Minibinder design against an ASCH domain-containing protein

The target was an ASCH domain-containing protein from Halobacteriales archaeon QS_4_69_34.

Target sequence: MSLLFQPEHVESIRAGTKTATRRDWAEAYGRPAVGSVRMAVTEPFTSDDECDCYIAIEDVYRQPLGAMDEADARAEGGYTLTEFRDAWREINGDGAWNGGTVVDVIEFRYVGRRRPTER

Starting binder sequence: QLPTLSEVIEYYLEKAKGNPKRLKRAEEAAKKVLAAAKKFGVKTESFTRKDEEAELYDELMYMMAFYANPLN

The predicted pose of the binder on its target:
């Protein structure tokens, strides 16, 4: 049960500067449950033995890209809104930033280097 | 009814049509997902989300979405 991130974003998660991620997921796709703990990983199929970044999911919702403000961009990892838009365009092409494009937003907090236990 | 893994891959390929850079990246993402599916013995044309394999299905879908759009 993991979410993939770029390595620099895992560092931002551990530092507390990244608390949100935007994903363009297929409609039929299962979203992470609010209140669940997920591994934040840089490689697929990372085991609990290998993972050192855990996040607790706090909210999951959909938002048009045009509704983002500066606080949203900061939550993505310390971006300004201009920087986030430029990064999005670099990845997806110049015409891919459409203010009406709706994406999934996952909000979370860092909870430690190992999975929390409740025993 | 839930899509097969091949239908998920096609979703991302279709979204990338009209942009050659996005299409190439989505095609490379599909190759990574297909290689992983082969490693786990999954036939993507018939693999849907079901209780006993839901975690593997979700992991492969997350992988497709991430490599097709690697900003995150």
């Amino acid at each position: 049960m993991s979410l993939l991130f770029q390595p620099e974003h895992v560092e931002s998660i551990r530092a507390g500067t990244k608390t949100a991620t935007r994903r363009d997921w297929a409609e039929a796709y299962g979203r992470p449950a609010v209140g669940s703990v997920r591994m934040a990983v840089t490689e697929p199929f990372t085991s609990d033995d290998e993972c050192d970044c855990y996040i607790a999911i706090e909210d999951v919702y959909r938002q048009p890209l045009g509704a983002m403000d500066e606080a949203d961009a900061r939550a993505e990892g310390g971006y300004t809104l201009t920087e986030f838009r430029d990064a999005w365009r670099e990845i997806n092409g110049d015409g891919a930033w459409n203010g009406g494009t709706v994406v999934d937003v996952i909000e979370f907090r860092y909870v430690g280097r190992r999975r929390p236990t409740e025993r | 009814q839930l899509p097969t893994l091949s239908e998920v891959i096609e979703y991302y390929l279709e979204k990338a049509k009209g942009n050659p850079k996005r299409l190439k990246r989505a095609e490379e993402a599909a190759k990574k997902v297909l290689a992983a599916a082969k490693k786990f013995g999954v036939k993507t044309e018939s693999f849907t989300r079901k209780d006993e394999e839901a975690e593997l299905y979700d992991e492969l879908m997350y992988m497709m979405a991430f490599y097709a759009n690697p900003l995150n």

All structures and binding outcomes here were predicted from modelled interfaces, and none was measured.

Step 1. Engineered into the starting design, the Met61Lys substitution preserved predicted binding. Met61, in binder helix 3, had rested against target Tyr29, whereas lysine only grazed that residue. The methionine contact therefore seemed to contribute little. The starting design remained the running best.

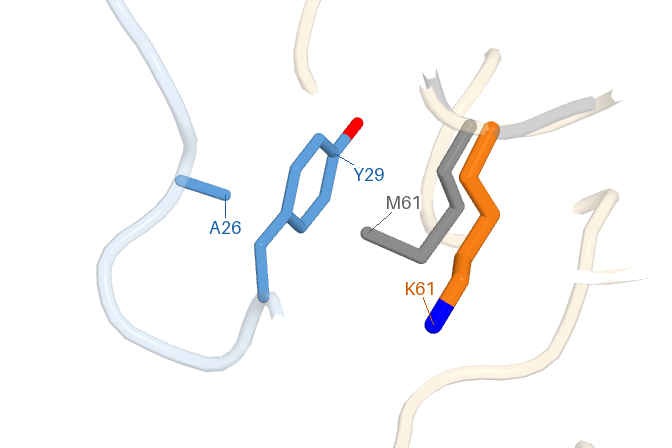
Met61Lys beside target Ala26 and Tyr29, with the old side chain gray, the new one orange and target residues blue. Here and below, any dashes link polar atoms that lie close in one sampled model; some don't hold up in repeat predictions, and the text doesn't count them.

Step 2. Here Phe40Arg, Ala65Met and Phe66Leu were examined together, and modelled binding was diminished. Binder Phe40, in helix 2, had lain against target Phe45. In helix 3, Phe66 had covered target Leu4, Phe5 and Gln6, while Ala65 had just reached target Trp25. The variant could not be placed reliably and was dropped. Lost aromatic packing was a plausible cause, but no single substitution could be blamed.

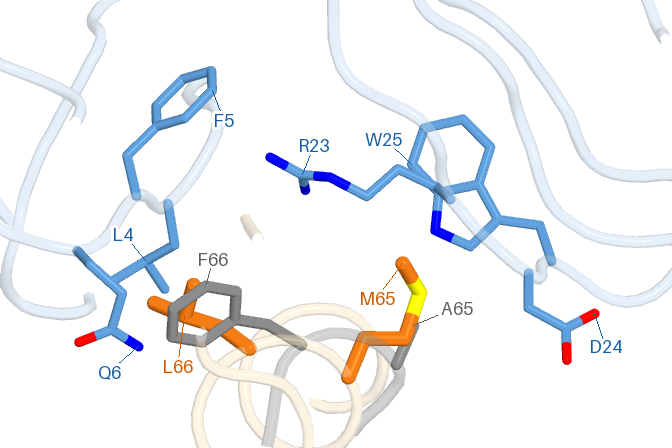
Phe66Leu and Ala65Met with target Leu4, Phe5, Gln6 and Trp25.

Step 3. In comparison to the running best, the binder carrying Asn69Ser showed essentially no change in predicted affinity. Asn69, in the binder's C-terminal loop, had hydrogen-bonded to target Asn92, and serine did the same. A smaller polar side chain apparently sufficed, but it was not adopted.

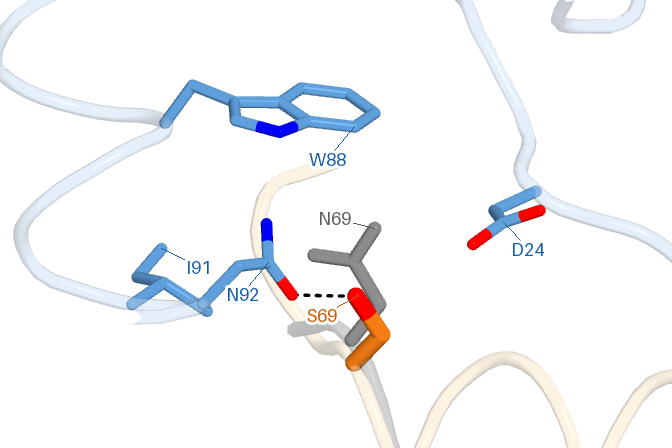
Asn69Ser with target Asp24, Trp88, Ile91 and Asn92.

Step 4. As a result of Asn19His, computed affinity was neither gained nor lost. Asn19, in the loop between binder helices 1 and 2, had formed a hydrogen bond to the backbone of target Asn92. Histidine made only marginal contact there, suggesting that the bond was dispensable. Asn19 stayed.

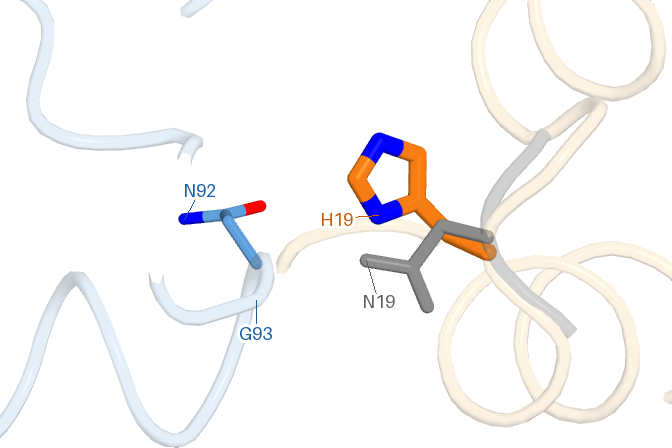
Asn19His with target Asn92 and Gly93.

Step 5. The variant with Lys21Ala, Glu59Arg and Phe66Met, set against the running best, was predicted to bind more weakly. Binder Lys21, in helix 2, had hydrogen-bonded to the backbone of target Glu90. In helix 3, Glu59 had bonded to target Ser2 and the Phe45 backbone, and Phe66 had covered target Leu4 through Gln6. No dependable binding mode emerged, so the effects of charge reversal, ring removal and lysine truncation could not be separated. All three were discarded.

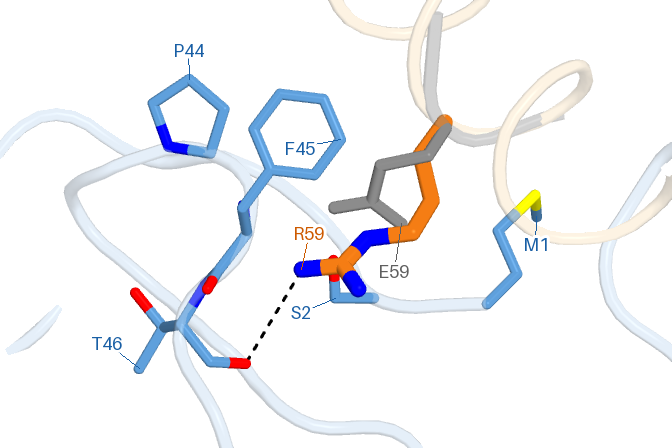
Glu59Arg with target Met1, Ser2, Pro44 and Phe45.

Step 6. Computationally, the binder carrying Met61Val bound comparably to the running best. Valine kept the packing against target Tyr29, and binder Lys21 picked up contact with target Ile91. Together with step 1, this suggested that position 61 tolerated quite different sizes and polarities. The running best was unchanged.

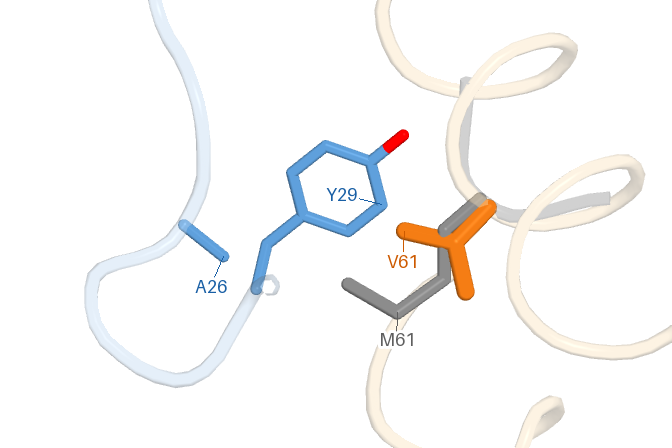
Met61Val with target Ala26 and Tyr29.

Step 7. Introduced into the running best, Tyr12Arg tightened predicted binding. Tyr12, in binder helix 1, had leaned on target Asp24 and hydrogen-bonded to its backbone. Arginine kept the backbone bond and added a salt bridge, so charge complementarity was the likely benefit.

Elsewhere, binder Asp58 gained a hydrogen bond to the target Gly30 backbone, and binder Met63 met target Phe45. Binder Pro3 and Tyr11 lost their packing against target Ala28 and Ala26, respectively, and binder Glu59 lost its bond to the Phe45 backbone. The variant became the running best.

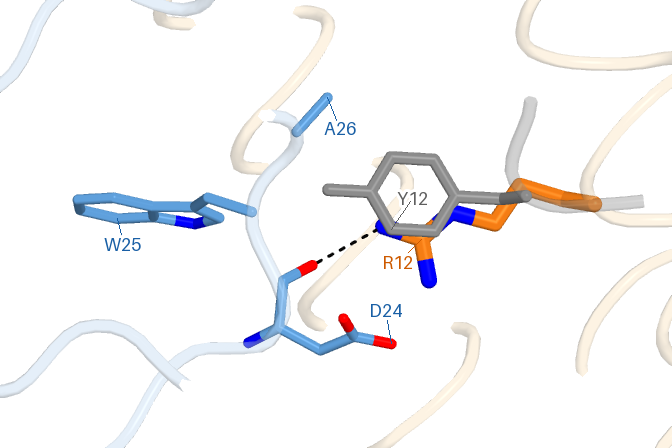
Tyr12Arg with target Asp24, Trp25 and Ala26.

Step 8. Tyr67Gln was examined next, and it greatly diminished modelled binding. Tyr67, in binder helix 3, had only brushed target Pro44, and the variant had no trustworthy placement. So light a contact did not explain so large a loss, although the ring might have supported the binder's own structure. Tyrosine was retained.

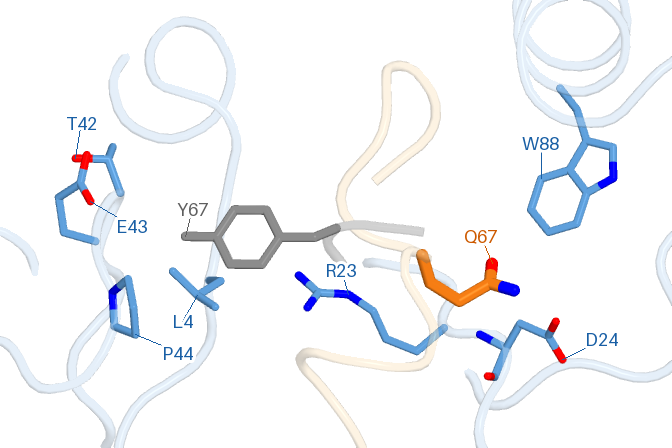
Tyr67Gln laid onto the earlier design's pose, with target residues including Leu4, Thr42, Glu43 and Pro44.

Step 9. Compared with the running best, the binder carrying Glu59Ile showed a loss of predicted affinity. Both side chains packed against target Phe45, but the hydrogen bond from binder Asn69 to target Asn92 disappeared. A branched, nonpolar residue may have been a poor match for a site bordered by target Ser2 and polar backbone groups. The substitution was rejected.

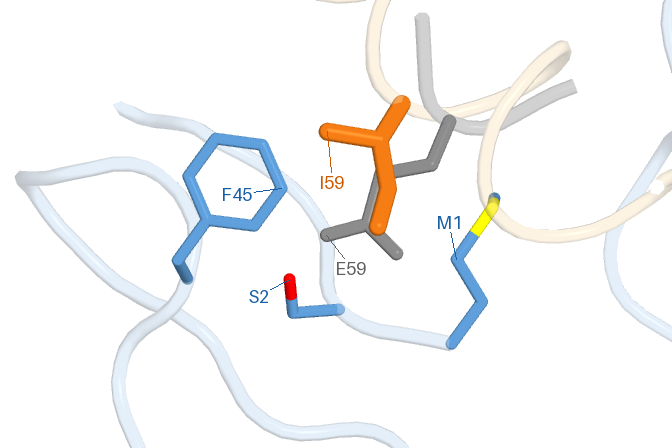
Glu59Ile with target Met1, Ser2 and Phe45.

Step 10. As a result of Tyr67Leu, computed affinity fell. Tyrosine had made only glancing contact with target Pro44, and the leucine complex was too uncertain to interpret, so contacts again offered no explanation. The loss was smaller than with glutamine, hinting that hydrophobic bulk replaced part of the ring's role. Tyr67 stayed.

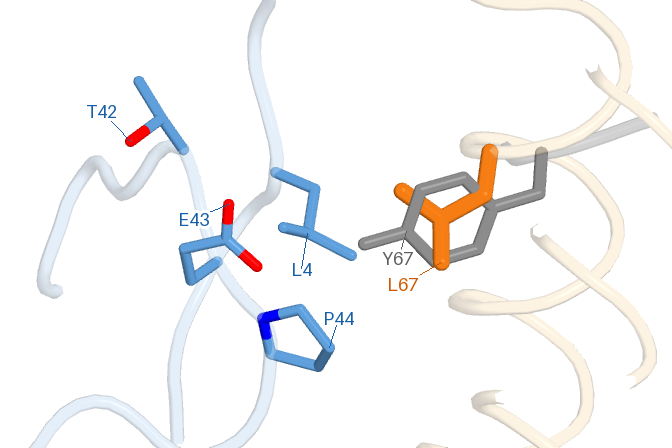
Tyr67Leu with target Leu4, Thr42, Glu43 and Pro44.

Step 11. Against the running best, the variant combining Asp58Thr and Tyr62Met was predicted to bind far more weakly. Both original residues, in binder helix 3, had hydrogen-bonded to the backbone of target Gly30, and Tyr62 had also nestled against target Met1, Trp25 and Tyr29. The variant found no convincing orientation and was discarded. Losing tyrosine's ring and hydroxyl could have been costly, but that effect was not isolated from Asp58Thr.

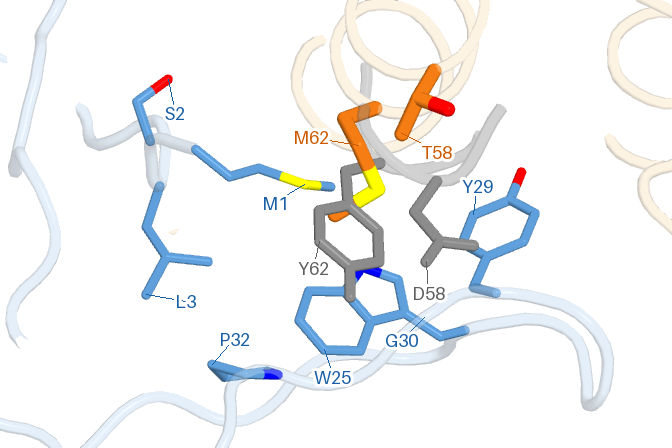
Tyr62Met and Asp58Thr with target Met1, Trp25, Tyr29 and Gly30.

Step 12. In the calculations, the binder carrying Glu55Pro bound comparably to the running best. Glu55, in binder helix 3, had touched target Met1, whereas proline held no consistent target contact. The backbone hydrogen bond from binder Pro70 to target Gln6 was also lost. Proline often disrupts helices, but was perhaps tolerated because it sat early in this one. It was not carried forward.

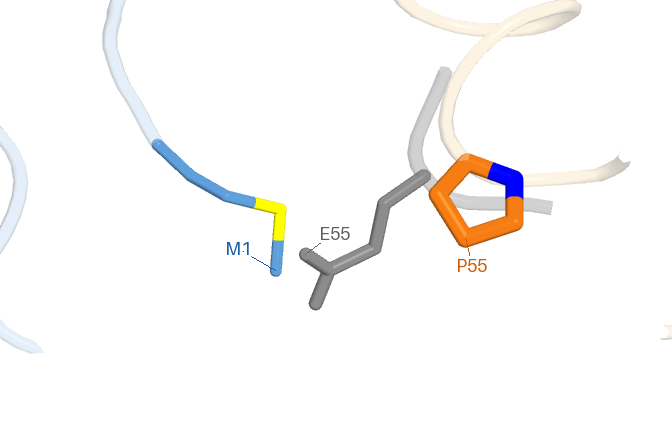
Glu55Pro with target Met1.

Step 13. Built into the running best, Leu71Ile tightened modelled binding. Leu71, in the binder's C-terminal loop, had sat against target Phe84, Trp88 and Ile91, and isoleucine reached target Ala87 as well. Position 71 gave up its backbone hydrogen bond to target His9, and binder Asn72 lost its bond to target Arg23, while binder Glu59 gained one to the target Ser2 backbone. A better fit to the hydrophobic patch probably outweighed the losses. Ile71 was kept.

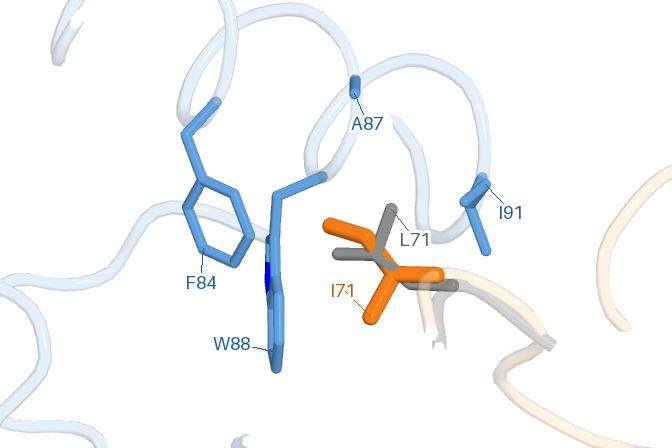
Leu71Ile with target Phe84, Ala87, Trp88 and Ile91.

Step 14. Here Leu56Phe was examined, and predicted binding was essentially unaffected. Leu56, in binder helix 3, had scarcely reached target Phe45, whereas phenylalanine packed against it. The added contact may have been redundant, since binder Phe40 already lay against that residue. Leucine remained.

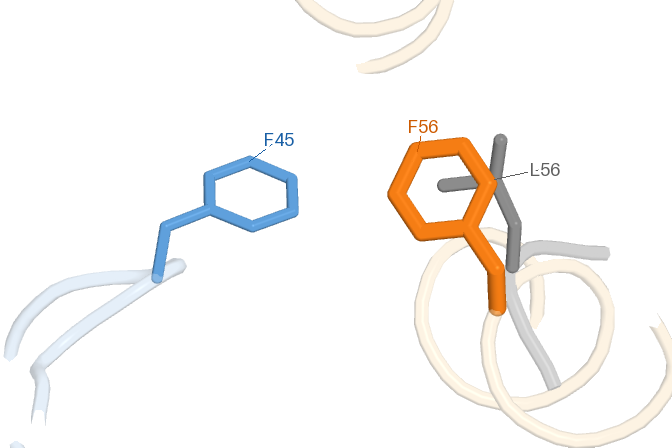
Leu56Phe with target Phe45.

Step 15. Relative to the running best, the binder carrying Arg22Ala, Met61Val and Ala65Ser showed a gain in predicted affinity. Arg22, in binder helix 2, had rested on target Asn92 and hydrogen-bonded to its backbone, while alanine only skimmed target Ile91 and Asn92. Val61 maintained contact with target Tyr29. Ser65, like alanine, lightly touched target Asp24 and Trp25, and it also brushed Tyr29.

Binder Asn69 gained a hydrogen bond to target Asp24, and binder Met63 left target Phe45. These shifts did not clearly account for the gain, and Met61Val alone had been neutral in an earlier background. All three substitutions were carried forward.

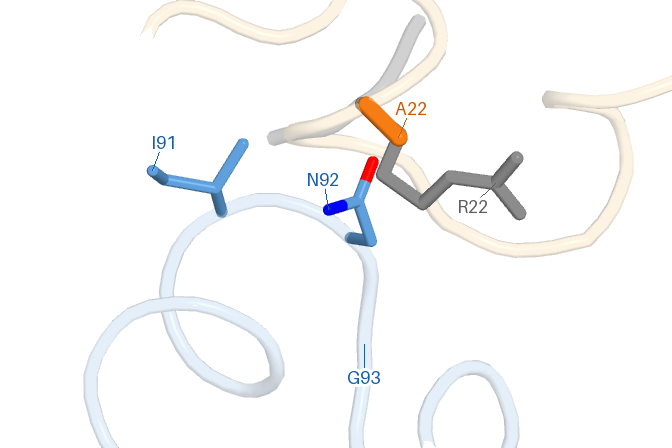
Arg22Ala with target Ile91, Asn92 and Gly93.

Step 16. As a result of Phe40Glu and Pro70Leu, much computed affinity was lost. Binder Phe40 had packed against target Phe45. Pro70, in the binder's C-terminal loop, had contacted target Ile91 and made a backbone hydrogen bond to target Gln6. The complex could not be modelled with confidence. Either a charge beside the target's aromatic ring or a loosened loop could have contributed, and the pair was dropped.

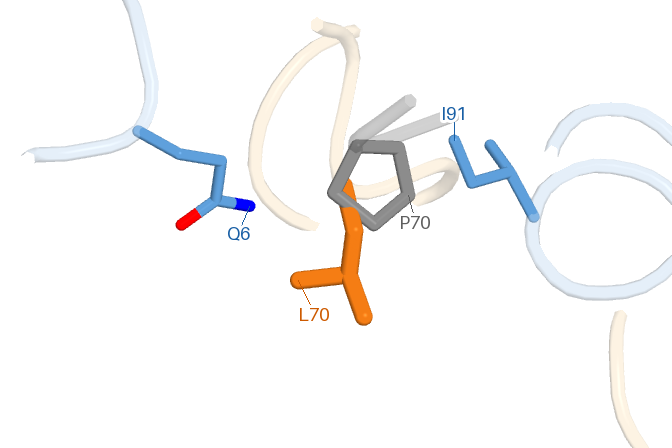
Pro70Leu with target Gln6 and Ile91.

Step 17. The Pro70Arg variant, weighed against the running best, was predicted to bind far more weakly. Arginine hardly engaged target Gln6 or Ile91, both of which proline had held. Binder Lys21 also lost a salt bridge to target Glu90, binder Met63 its packing with target Leu4, and binder Asn69 its bond to target Asn92. These widespread losses suggested that proline's rigidity helped seat the loop and the surrounding interface. Pro70 stayed.

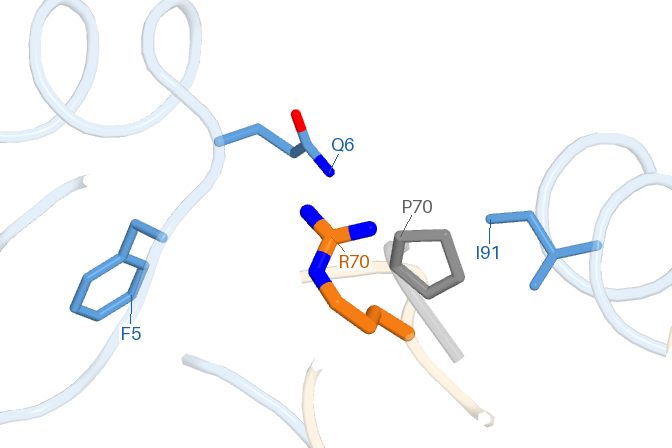
Pro70Arg with target Phe5, Gln6 and Ile91.

Step 18. Computationally, the binder carrying Leu2Glu and Glu59Gln bound favorably compared with the running best. Leu2, in the binder's N-terminal loop, had grazed target Ala28, and glutamate made no lasting contact. Gln59 kept the packing against target Phe45 and the hydrogen bond to target Ser2. It also met target Met1 and bonded to the backbone of Ser2 instead of that of Phe45.

Binder Glu55 gained a bond to the target Met1 backbone and binder Asp58 settled against target Gly30, while binder Ala36 left Phe45. An amide, able to both donate and accept hydrogen bonds, plausibly suited the target's N-terminus, although neither substitution was tested alone. Both were kept.

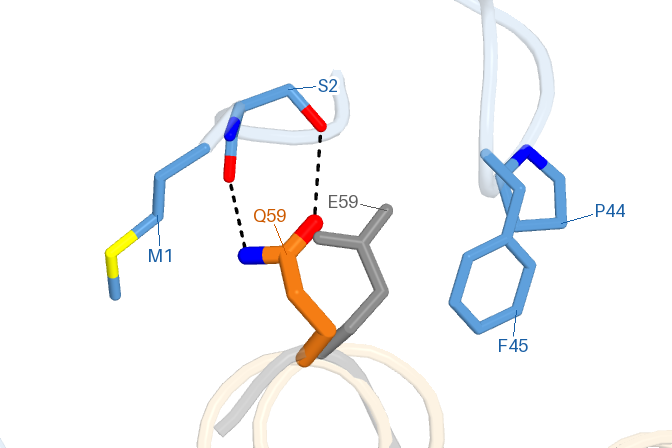
Glu59Gln with target Met1, Ser2, Pro44 and Phe45.

The best design overall came from step 18 and was predicted, with a confidently modelled interface, to bind far better than the start. It carried Leu2Glu, Tyr12Arg, Arg22Ala, Glu59Gln, Met61Val, Ala65Ser and Leu71Ile.

Final binder sequence: QEPTLSEVIEYRLEKAKGNPKALKRAEEAAKKVLAAAKKFGVKTESFTRKDEEAELYDQLVYMMSFYANPIN

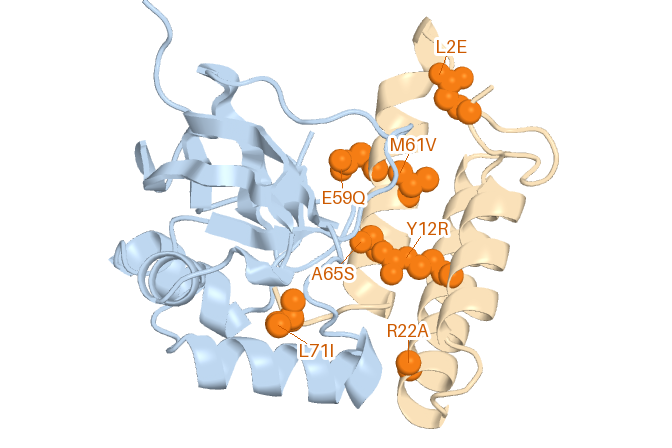
The final complex, with the target pale blue, the binder pale orange and side chains that differ from the start as orange spheres.

The predictions favored an interface carried by binder helix 3 and the C-terminal loop. On the helix, they favored keeping aromatic Tyr62 against target Trp25, Asp58 beside the target Gly30 backbone, and aromatic Phe66 over target Leu4 through Gln6, supported by helix 2's Phe40 against target Phe45. These four positions were changed only in combinations, so their individual importance remained an inference. Position 59 did best with a polar side chain that bonded to target Ser2, and position 67 with tyrosine, despite its sparse contact.

In the binder's loop, the predictions favored rigid Pro70 and hydrophobic Ile71 against the target helix spanning Phe84 to Ile91. Binder Asn72, never varied, added hydrogen bonds to target Gln6, His9, Thr21 and Arg22. On helix 1, positively charged Arg12 suited target Asp24.

Binder positions 19, 55, 56, 61 and 69 tolerated the replacements tried, and extra packing against target Phe45 from position 56 brought no benefit. The predictions disfavored replacing Pro70 or Tyr67, placing isoleucine at position 59, and every tested combination that removed an aromatic ring from position 40, 62 or 66.